# Mutating a helical minibinder against a Bradyrhizobium DUF1330 protein

The binder covered a patch of a DUF1330 domain-containing protein from Bradyrhizobium where a helical stretch, carrying both charged and hydrophobic side chains, lies beside a set of strands. All structures here were modelled, and every verdict on binding is a prediction drawn from those models rather than a measurement.

Target sequence: MFVDIDNASLAMAGSSLPGDQPIFMINLLRYRNEALYRDKSELPACSGREAYFTRYVPAFRKIATPQGVRPTWLGSVGALLVAAQGEAWHDAAIVRYPDFATFRAIVLSSDYRREAEPHRLAALADWRLIATTEVQVPADLQPRA

Starting binder, 75 residues: SGRPLFHLRSSQEFLEILWDIIEQIDASREIAETSGSGRERREARRRIRRLKRLKQQLYRDYEAWLEEEARRARQ

Here is the predicted structure of the unmutated complex.
């Protein structure tokens, strides 16, 4: 189970990604049945998915949208056709960042750690966060029907 | 009460409506914190409460839409 962003992974990714290209961040999300807060017990009880969309997303948006961050896609996982035994995901999402430095600055910021991160930790039972860059596929290299 | 308020057709539509509601909450919060008029601040706080209820209803409608889509896929 992985729900934390590792500082060493941030540093390595920063050195291995193009510095001036948009990052399409792929998220695989598995929610807790019930959101679990370490320190904030006064919030109404809810599912992890509800906490994610109604608490985490608003807090994240407030910090991230002024920096040019945009969600580009959300999908509900219907089936895992090829996966490790016991692997399970509820949603997949793609979030576009102007560059990796923007992502790093947001997740290391005190505002994110104070206002958004507690809701993410309360909401998620498991998480994958995969940084990608867009590749242009020339028309003559696309698969033929 | 069994009829959805939002007639959602996609996850993308859900995201767009959610983003708009959050933007309105943030705009109302700015008024509640900075207006020189006590009346305006009170009206903004009431609007925030209404928008938060609307956000919860949007989420409930989305959850129901997801369940219906999953049910149809099993047919």
């Amino acid at each position: 189970m992985f729900v934390d962003i590792d500082n060493a992974s941030l540093a390595m990714a920063g050195s291995s990604l193009p510095g001036d290209q948009p990052i399409f961040m792929i998220n695989l999300l598995r929610y807790r049945n019930e959101a679990l807060y370490r320190d904030k017990s006064e919030l109404p009880a809810c599912s992890g998915r509800e906490a994610y969309f109604t608490r985490y997303v608003p807090a994240f948006r407030k910090i991230a949208t002024p920096q040019g961050v945009r969600p580009t896609w959300l999908g509900s996982v219907g089936a895992l056709l090829v996966a490790a035994q016991g692997e399970a995901w509820h949603d997949a999402a793609i979030v576009r960042y102007p560059d990796f430095a923007t992502f790093r600055a947001i997740v290391l910021s005190s505002d994110y750690r104070r206002e958004a991160e507690p809701h993410r930790l309360a909401a998620l039972a498991d998480w994958r966060l995969i940084a990608t860059t867009e590749v242009q596929v020339p028309a003559d290299l696309q698969p033929r029907a | 009460s069994g009829r959805p308020l939002f007639h959602l057709r996609s996850s993308q539509e859900f995201l767009e409506i959610l983003w708009d509601i959050i933007e309105q909450i943030d705009a109302s919060r700015e008024i509640a914190e900075t207006s020189g008029s006590g009346r305006e601040r009170r009206e903004a706080r009431r609007r925030i409460r209404r928008l938060k209820r609307l956000k919860q209803q949007l989420y409930r409608d989305y959850e129901a839409w997801l369940e219906e889509e999953a049910r149809r896929a099993r047919q």

In the starting model, the binder's first helix ran from target L74, past F53 and V57, to R61 and K62. Its second helix lay against target R49, E50, F53 and T54. Each trial mutated the best design so far, called the reference, and was compared with it.

## Trial 1: E63L

The E63L variant seemed, by prediction, to bind far less strongly than the reference. Binder E63, on the second helix, had only grazed target S47, and with leucine there the complex could not be modelled reliably. So slight a contact does not explain the loss.

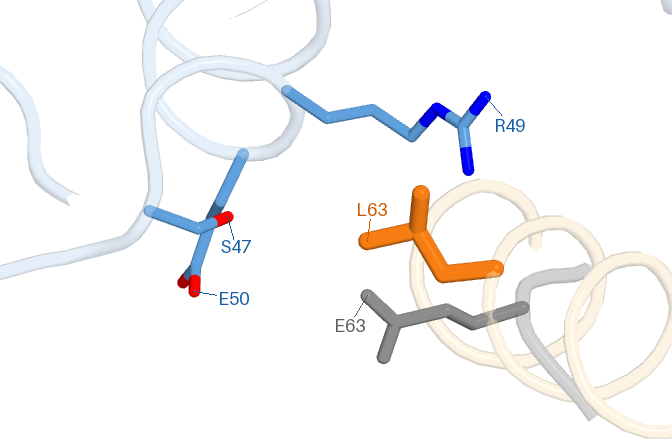
E63L, with the old side chain in gray, the new one in orange, and target S47, R49 and E50 in blue. Each close-up shows one of several predicted models, with close polar atoms joined by dashes; a bond that most other predictions lack is treated as absent in the text.

## Trial 2: R60H

Introduced into this binder, R60H was a neutral change for predicted binding and was not kept. The second-helix arginine had formed a salt bridge with target E50, which histidine hardly reached. Elsewhere, binder E23 gained a salt bridge to target R61 and binder Q56 settled against target T54, perhaps compensating.

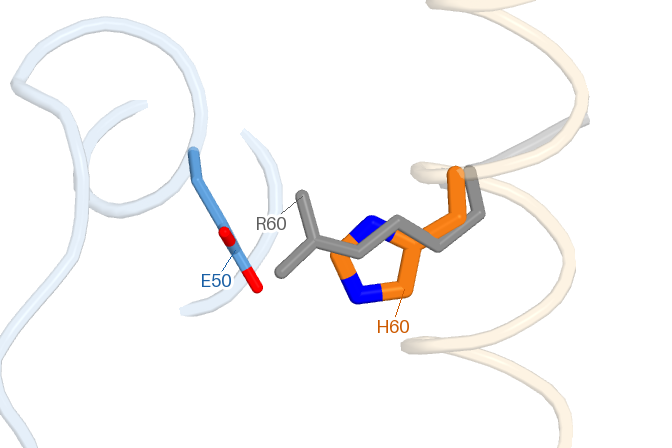
R60H beside target E50.

## Trial 3: L15Q

Think of L15Q as a large downgrade to predicted binding. Binder L15, on the first helix, had rested against target L74, and the variant found no dependable placement. A polar amide was probably a poor partner for that hydrophobic strand residue.

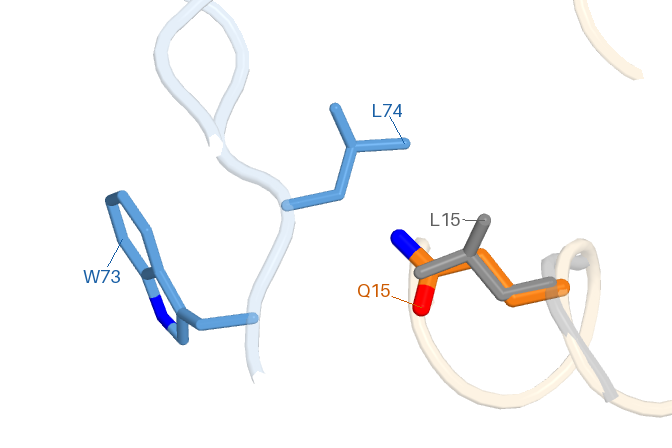
L15Q laid onto the earlier design's pose, with target W73 and L74.

## Trial 4: W19S+R60K

The bottom line on W19S+R60K was much poorer predicted binding. Binder W19 had spanned target V57, R61 and P71 from the first helix, while binder R60 paired with target E50. No trustworthy complex emerged. Since position 60 had tolerated histidine, losing the broad indole ring is the likelier cause, though neither mutation was tried alone.

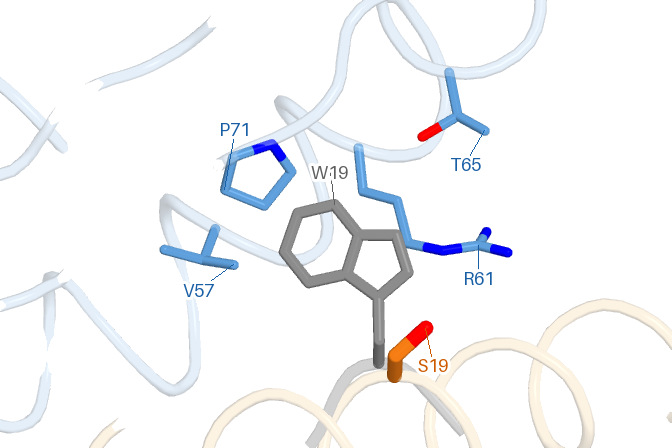
W19S laid onto the earlier design's pose, with target V57, R61, T65 and P71.

## Trial 5: L18W

In the model, the L18W variant appeared to bind far more weakly than the reference. The first-helix leucine had sat against target F53, whereas tryptophan left the binder's position uncertain. The larger ring may not have fitted between the helices of the two proteins.

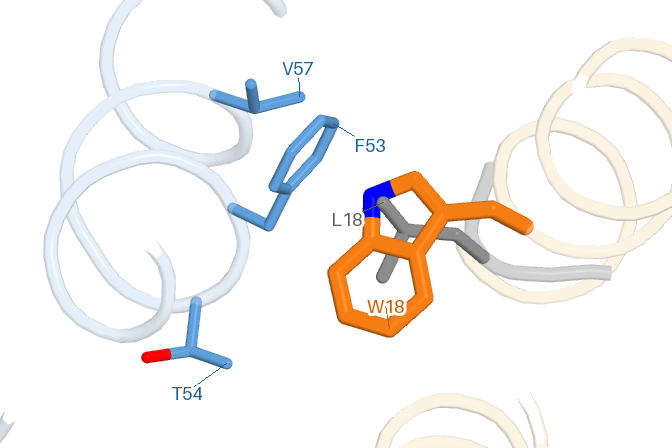
L18W near target F53, T54 and V57.

## Trial 6: L18F+Y59S

Introduced together, L18F+Y59S were a major setback for computed binding. Binder L18 had met target F53, and binder Y59, on the second helix, had lain across target R49, E50, F53 and T54. The variant could not be docked with confidence. Crowding at 18, lost aromatic surface at 59, or both could be responsible.

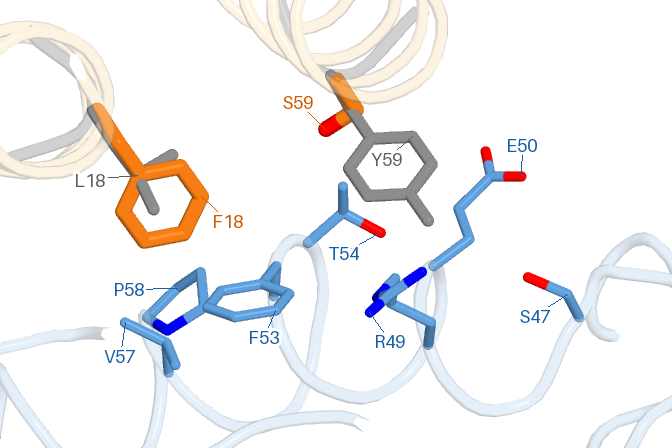
L18F+Y59S laid onto the earlier design's pose, with target residues including R49, E50, F53 and T54.

## Trial 7: D26N

D26N is best read as a steep downgrade to predicted binding. Binder D26, on the first helix, had made a salt bridge with target R61, and the asparagine variant had no reliable bound structure. Asparagine keeps the size but drops the charge, suggesting that a side chain this short needed its charge here.

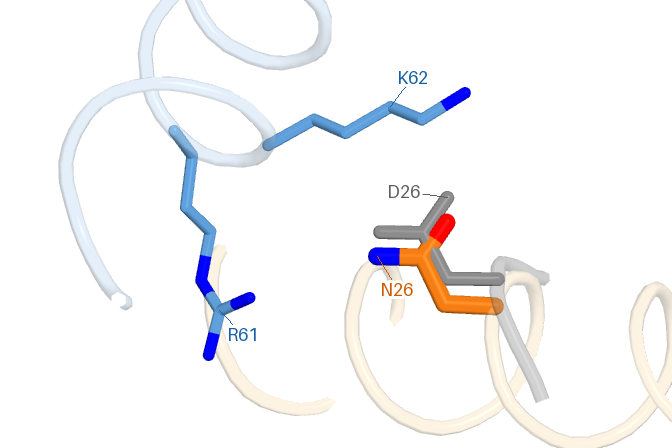
D26N beside target R61 and K62.

## Trial 8: R29E

The verdict on R29E was improved predicted binding, and the variant became the reference. Binder R29, on the first helix, had held a positive charge near target K62. Glutamate turned that likely repulsion into a salt bridge, which plausibly explains the gain. Binder I22, E23 and Q56 also picked up interactions with target V57, R61 and T54, respectively, while binder R60 lost its bridge to target E50.

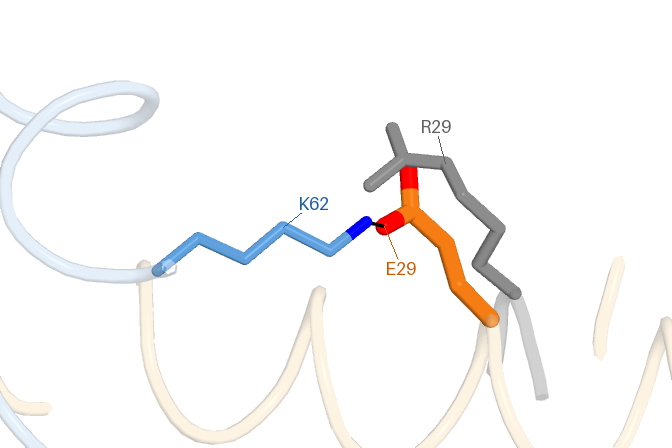
R29E beside target K62.

## Trial 9: K55A

The K55A variant seemed to bind less strongly than the new reference in the prediction. Binder K55, on the second helix, had leaned on target T54 and hydrogen-bonded to its backbone. Alanine scarcely reached that residue, and the missing length and donor group probably account for the decline.

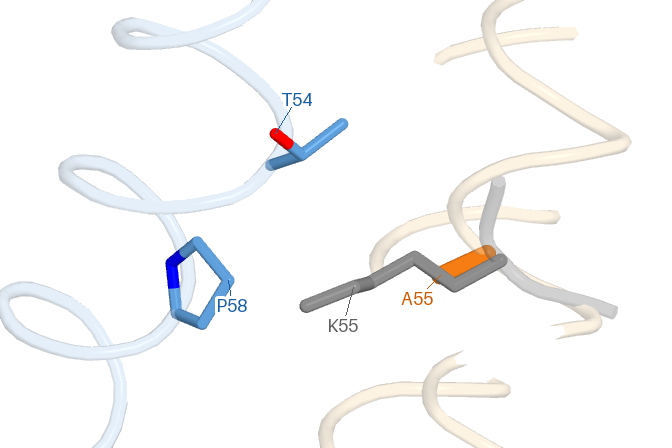
K55A with target T54 and P58.

## Trial 10: Y59R+Y62E

In this binder, Y59R+Y62E was a severe setback for predicted binding. Binder Y59 had covered target R49, E50, F53 and T54 and hydrogen-bonded to the E50 backbone, while binder Y62, a turn further along, only brushed target L74. The model gave no convincing arrangement. Putting two charges in place of aromatic rings may have spoiled the packing, but their effects cannot be separated.

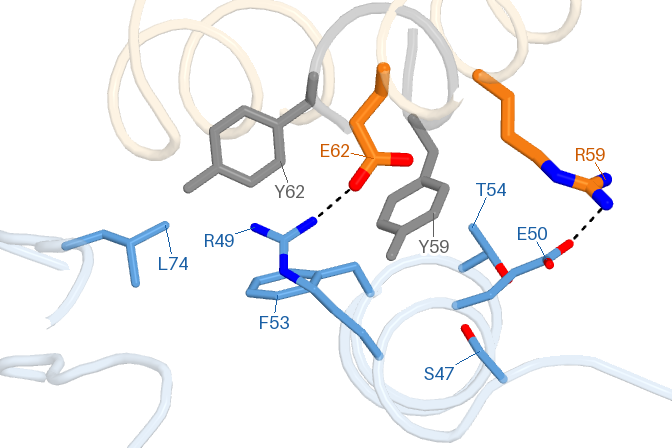
Y59R+Y62E with target residues including R49, E50, F53, T54 and L74.

## Trial 11: Q12V

Think of Q12V as a sharp downgrade to modelled binding. Binder Q12, on the first helix, had made only glancing contact with target T72, W73 and L74, yet the valine variant could not be placed securely. Those contacts explain little, although valine is both nonpolar and a poor helix former.

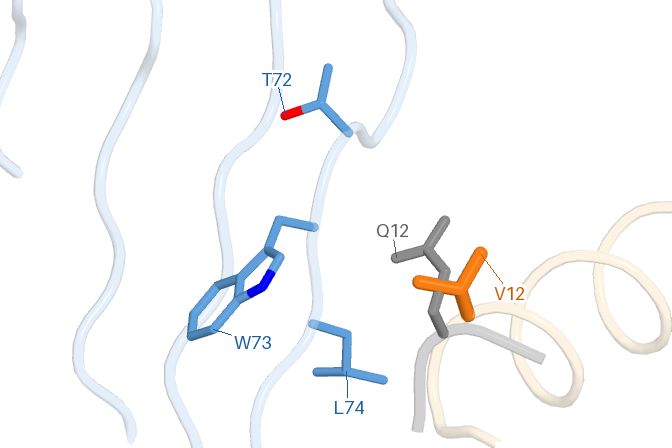
Q12V beside target T72, W73 and L74.

## Trial 12: S11V+Y59K

For S11V+Y59K, the upshot was far poorer predicted binding. Binder S11, on the first helix, had nestled against target L74, and binder Y59 had covered the patch around target F53. No well-defined complex remained. Lysine lacks the flat face of tyrosine and valine is bulkier than serine, so either could have hurt.

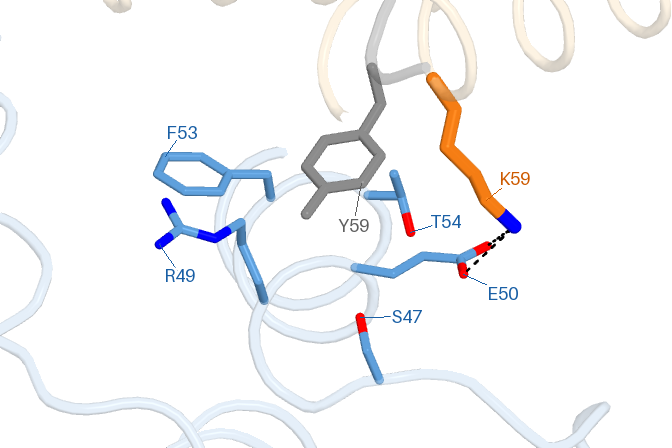
Y59K with target S47, R49, E50, F53 and T54.

## Trial 13: Q56R

The Q56R variant appeared, as computed, to bind more weakly than the reference. Binder Q56, on the second helix, had rested on target T54, whereas arginine merely skimmed target E50 without forming a salt bridge. Binder L15, L18 and I22 also lost their packing against target L74, F53 and V57, respectively, suggesting that the longer side chain disturbed the seating of the other helix.

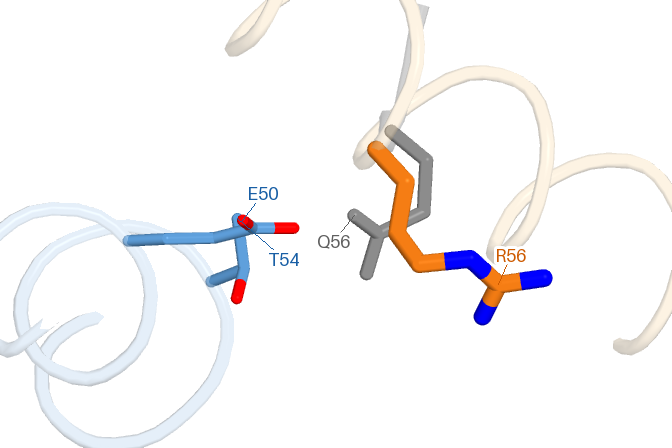
Q56R with target E50 and T54.

## Trial 14: L15M+K55R

Introduced into the reference, L15M+K55R improved predicted binding, and both mutations were carried forward with R29E. Binder L15 had contacted target P71 and L74, and methionine kept these while also reaching W73. At binder position 55, arginine gave up the contacts with target T54 and lay against P58 instead. Flexible methionine may have followed the strand surface better, but neither mutation can be credited alone.

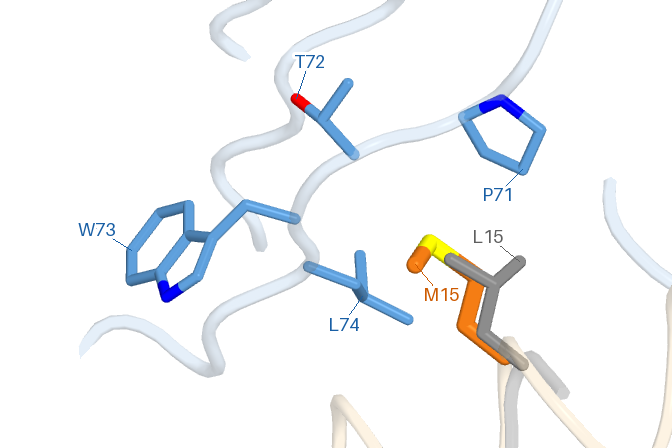
L15M with target P71, T72, W73 and L74.

## Trial 15: Q12L

Q12L amounted to a large downgrade to predicted binding. In this reference, binder Q12 hydrogen-bonded to the backbone of target L74. Leucine only grazed target T72, although binder W19 gained a backbone hydrogen bond with target R61. Together with the valine result, this suggests that the strand backbone favored a polar partner at position 12.

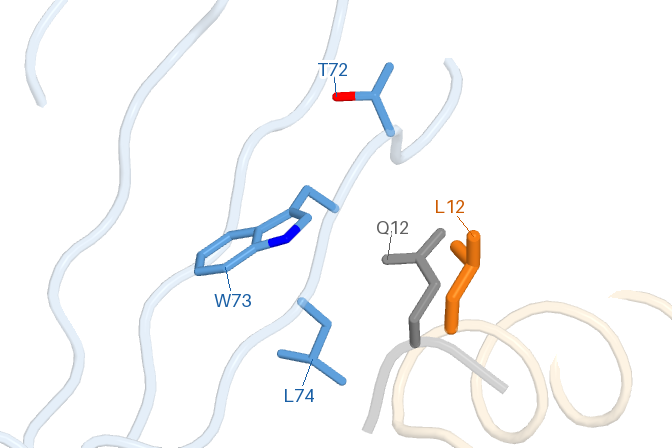
Q12L beside target T72, W73 and L74.

## Trial 16: M15S

The bottom line on M15S was much weaker computed binding. Binder M15 had spread over target P71, W73 and L74, and the serine variant had no credible docking. As with glutamine earlier, a polar side chain probably could not supply the hydrophobic cover that leucine and methionine gave.

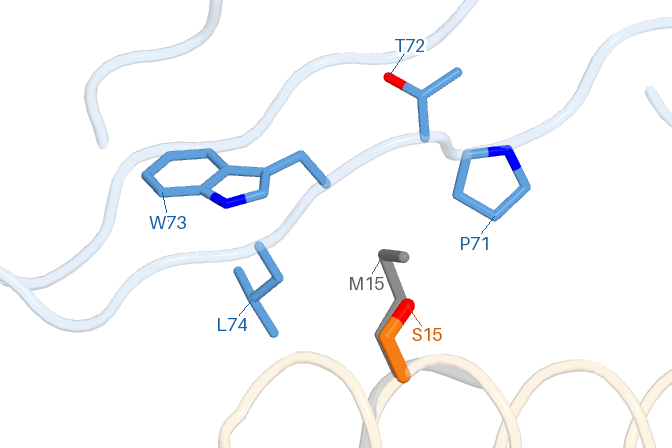
M15S laid onto the earlier design's pose, with target P71, T72, W73 and L74.

## Trial 17: S11Q+Y59D

The S11Q+Y59D variant seemed, by prediction, to bind far less strongly than the reference. Binder S11 had met target L74 and binder Y59 the patch around target E50 and F53, but the variant's placement was unresolved. Aspartate would remove the ring and bring a negative charge near target E50, although the larger residue at 11 may also have contributed.

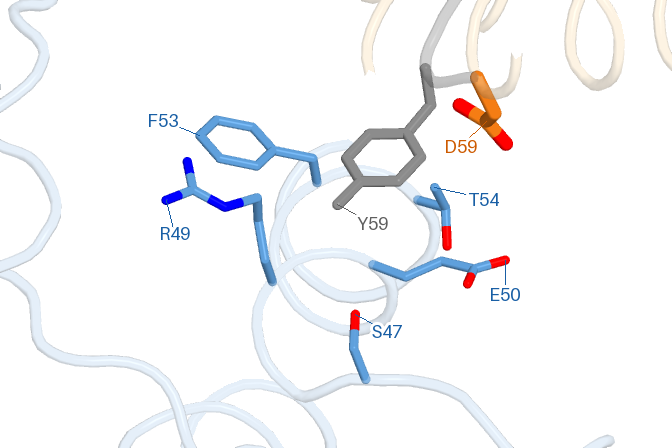
Y59D with target S47, R49, E50, F53 and T54.

## Trial 18: E23G

Introduced into this binder, E23G was an improvement for predicted binding and joined the reference. The first-helix glutamate had lain against target R61 and formed a salt bridge with it, whereas glycine made almost no contact. Binder W19 gained a backbone hydrogen bond with target R61. Removing the side chain perhaps let that arginine settle differently, but the same bond appeared with Q12L, so the contacts do not fully explain the gain.

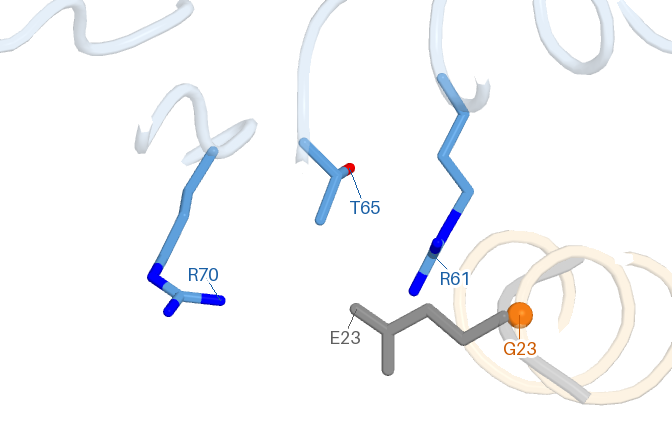
E23G with target R61, T65 and R70.

## Trial 19: D26Q

Think of D26Q as neutral for predicted binding; it was not kept. Glutamine stayed against target K62 but exchanged the aspartate's salt bridge with target R61 for a hydrogen bond to the backbone of target P58. Binder E29 lost its bridge to target K62, and binder R55 its packing against target P58. Charge at 26 was evidently dispensable here, perhaps because glutamine reached a partner that the shorter asparagine could not, though the two were tried in different references.

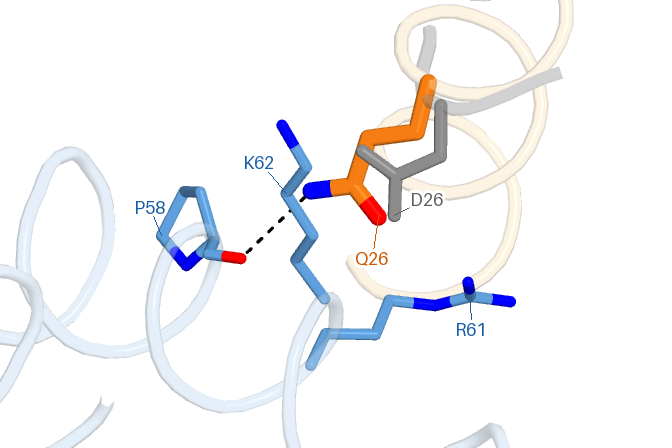
D26Q with target P58, R61 and K62.

## The best design: L15M+E23G+R29E+K55R

The variant from trial 18 ranked highest, with a confidently modelled interface and far better predicted binding than the start.

Its sequence: SGRPLFHLRSSQEFMEILWDIIGQIDASEEIAETSGSGRERREARRRIRRLKRLRQQLYRDYEAWLEEEARRARQ

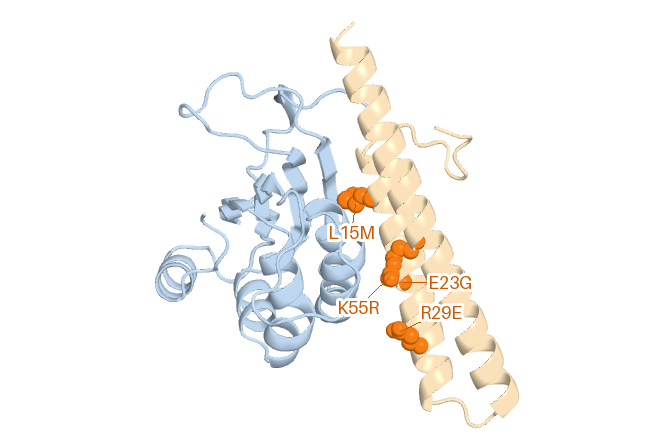
The whole complex, with the target in pale blue, the binder in pale orange, and the side chains that differ from the start as orange spheres.

## What this target wants from a binder

The predictions favored a hydrophobic center on the binder's first helix. Methionine or leucine at 15 covered the target strand around L74, leucine at 18 met target F53, and tryptophan at 19 spanned target V57, R61 and P71. Binder F14 and I22 completed this surface but were never varied. On the second helix, Y59 covered the patch around target F53. Every variant lacking binder W19, Y59 or S11 fared much worse, though each carried another mutation too.

Around that center, the models preferred well-placed polar groups: glutamine at 12 for the target's strand backbone, aspartate or glutamine at 26 near target R61 and K62, and glutamate at 29 opposite target K62. They also favored a long basic side chain at 55, glutamine over arginine at 56, and glycine over glutamate at 23, while position 60 tolerated histidine.

The predictions argued against polar residues at binder position 15, tryptophan at 18, aliphatic residues at 12, asparagine at 26, a positive charge at 29, alanine at 55 and leucine at 63. Salt bridges were not equally valuable: one accompanied the predicted gain at 29, yet those at 23 and 60 could be given up at no computed cost.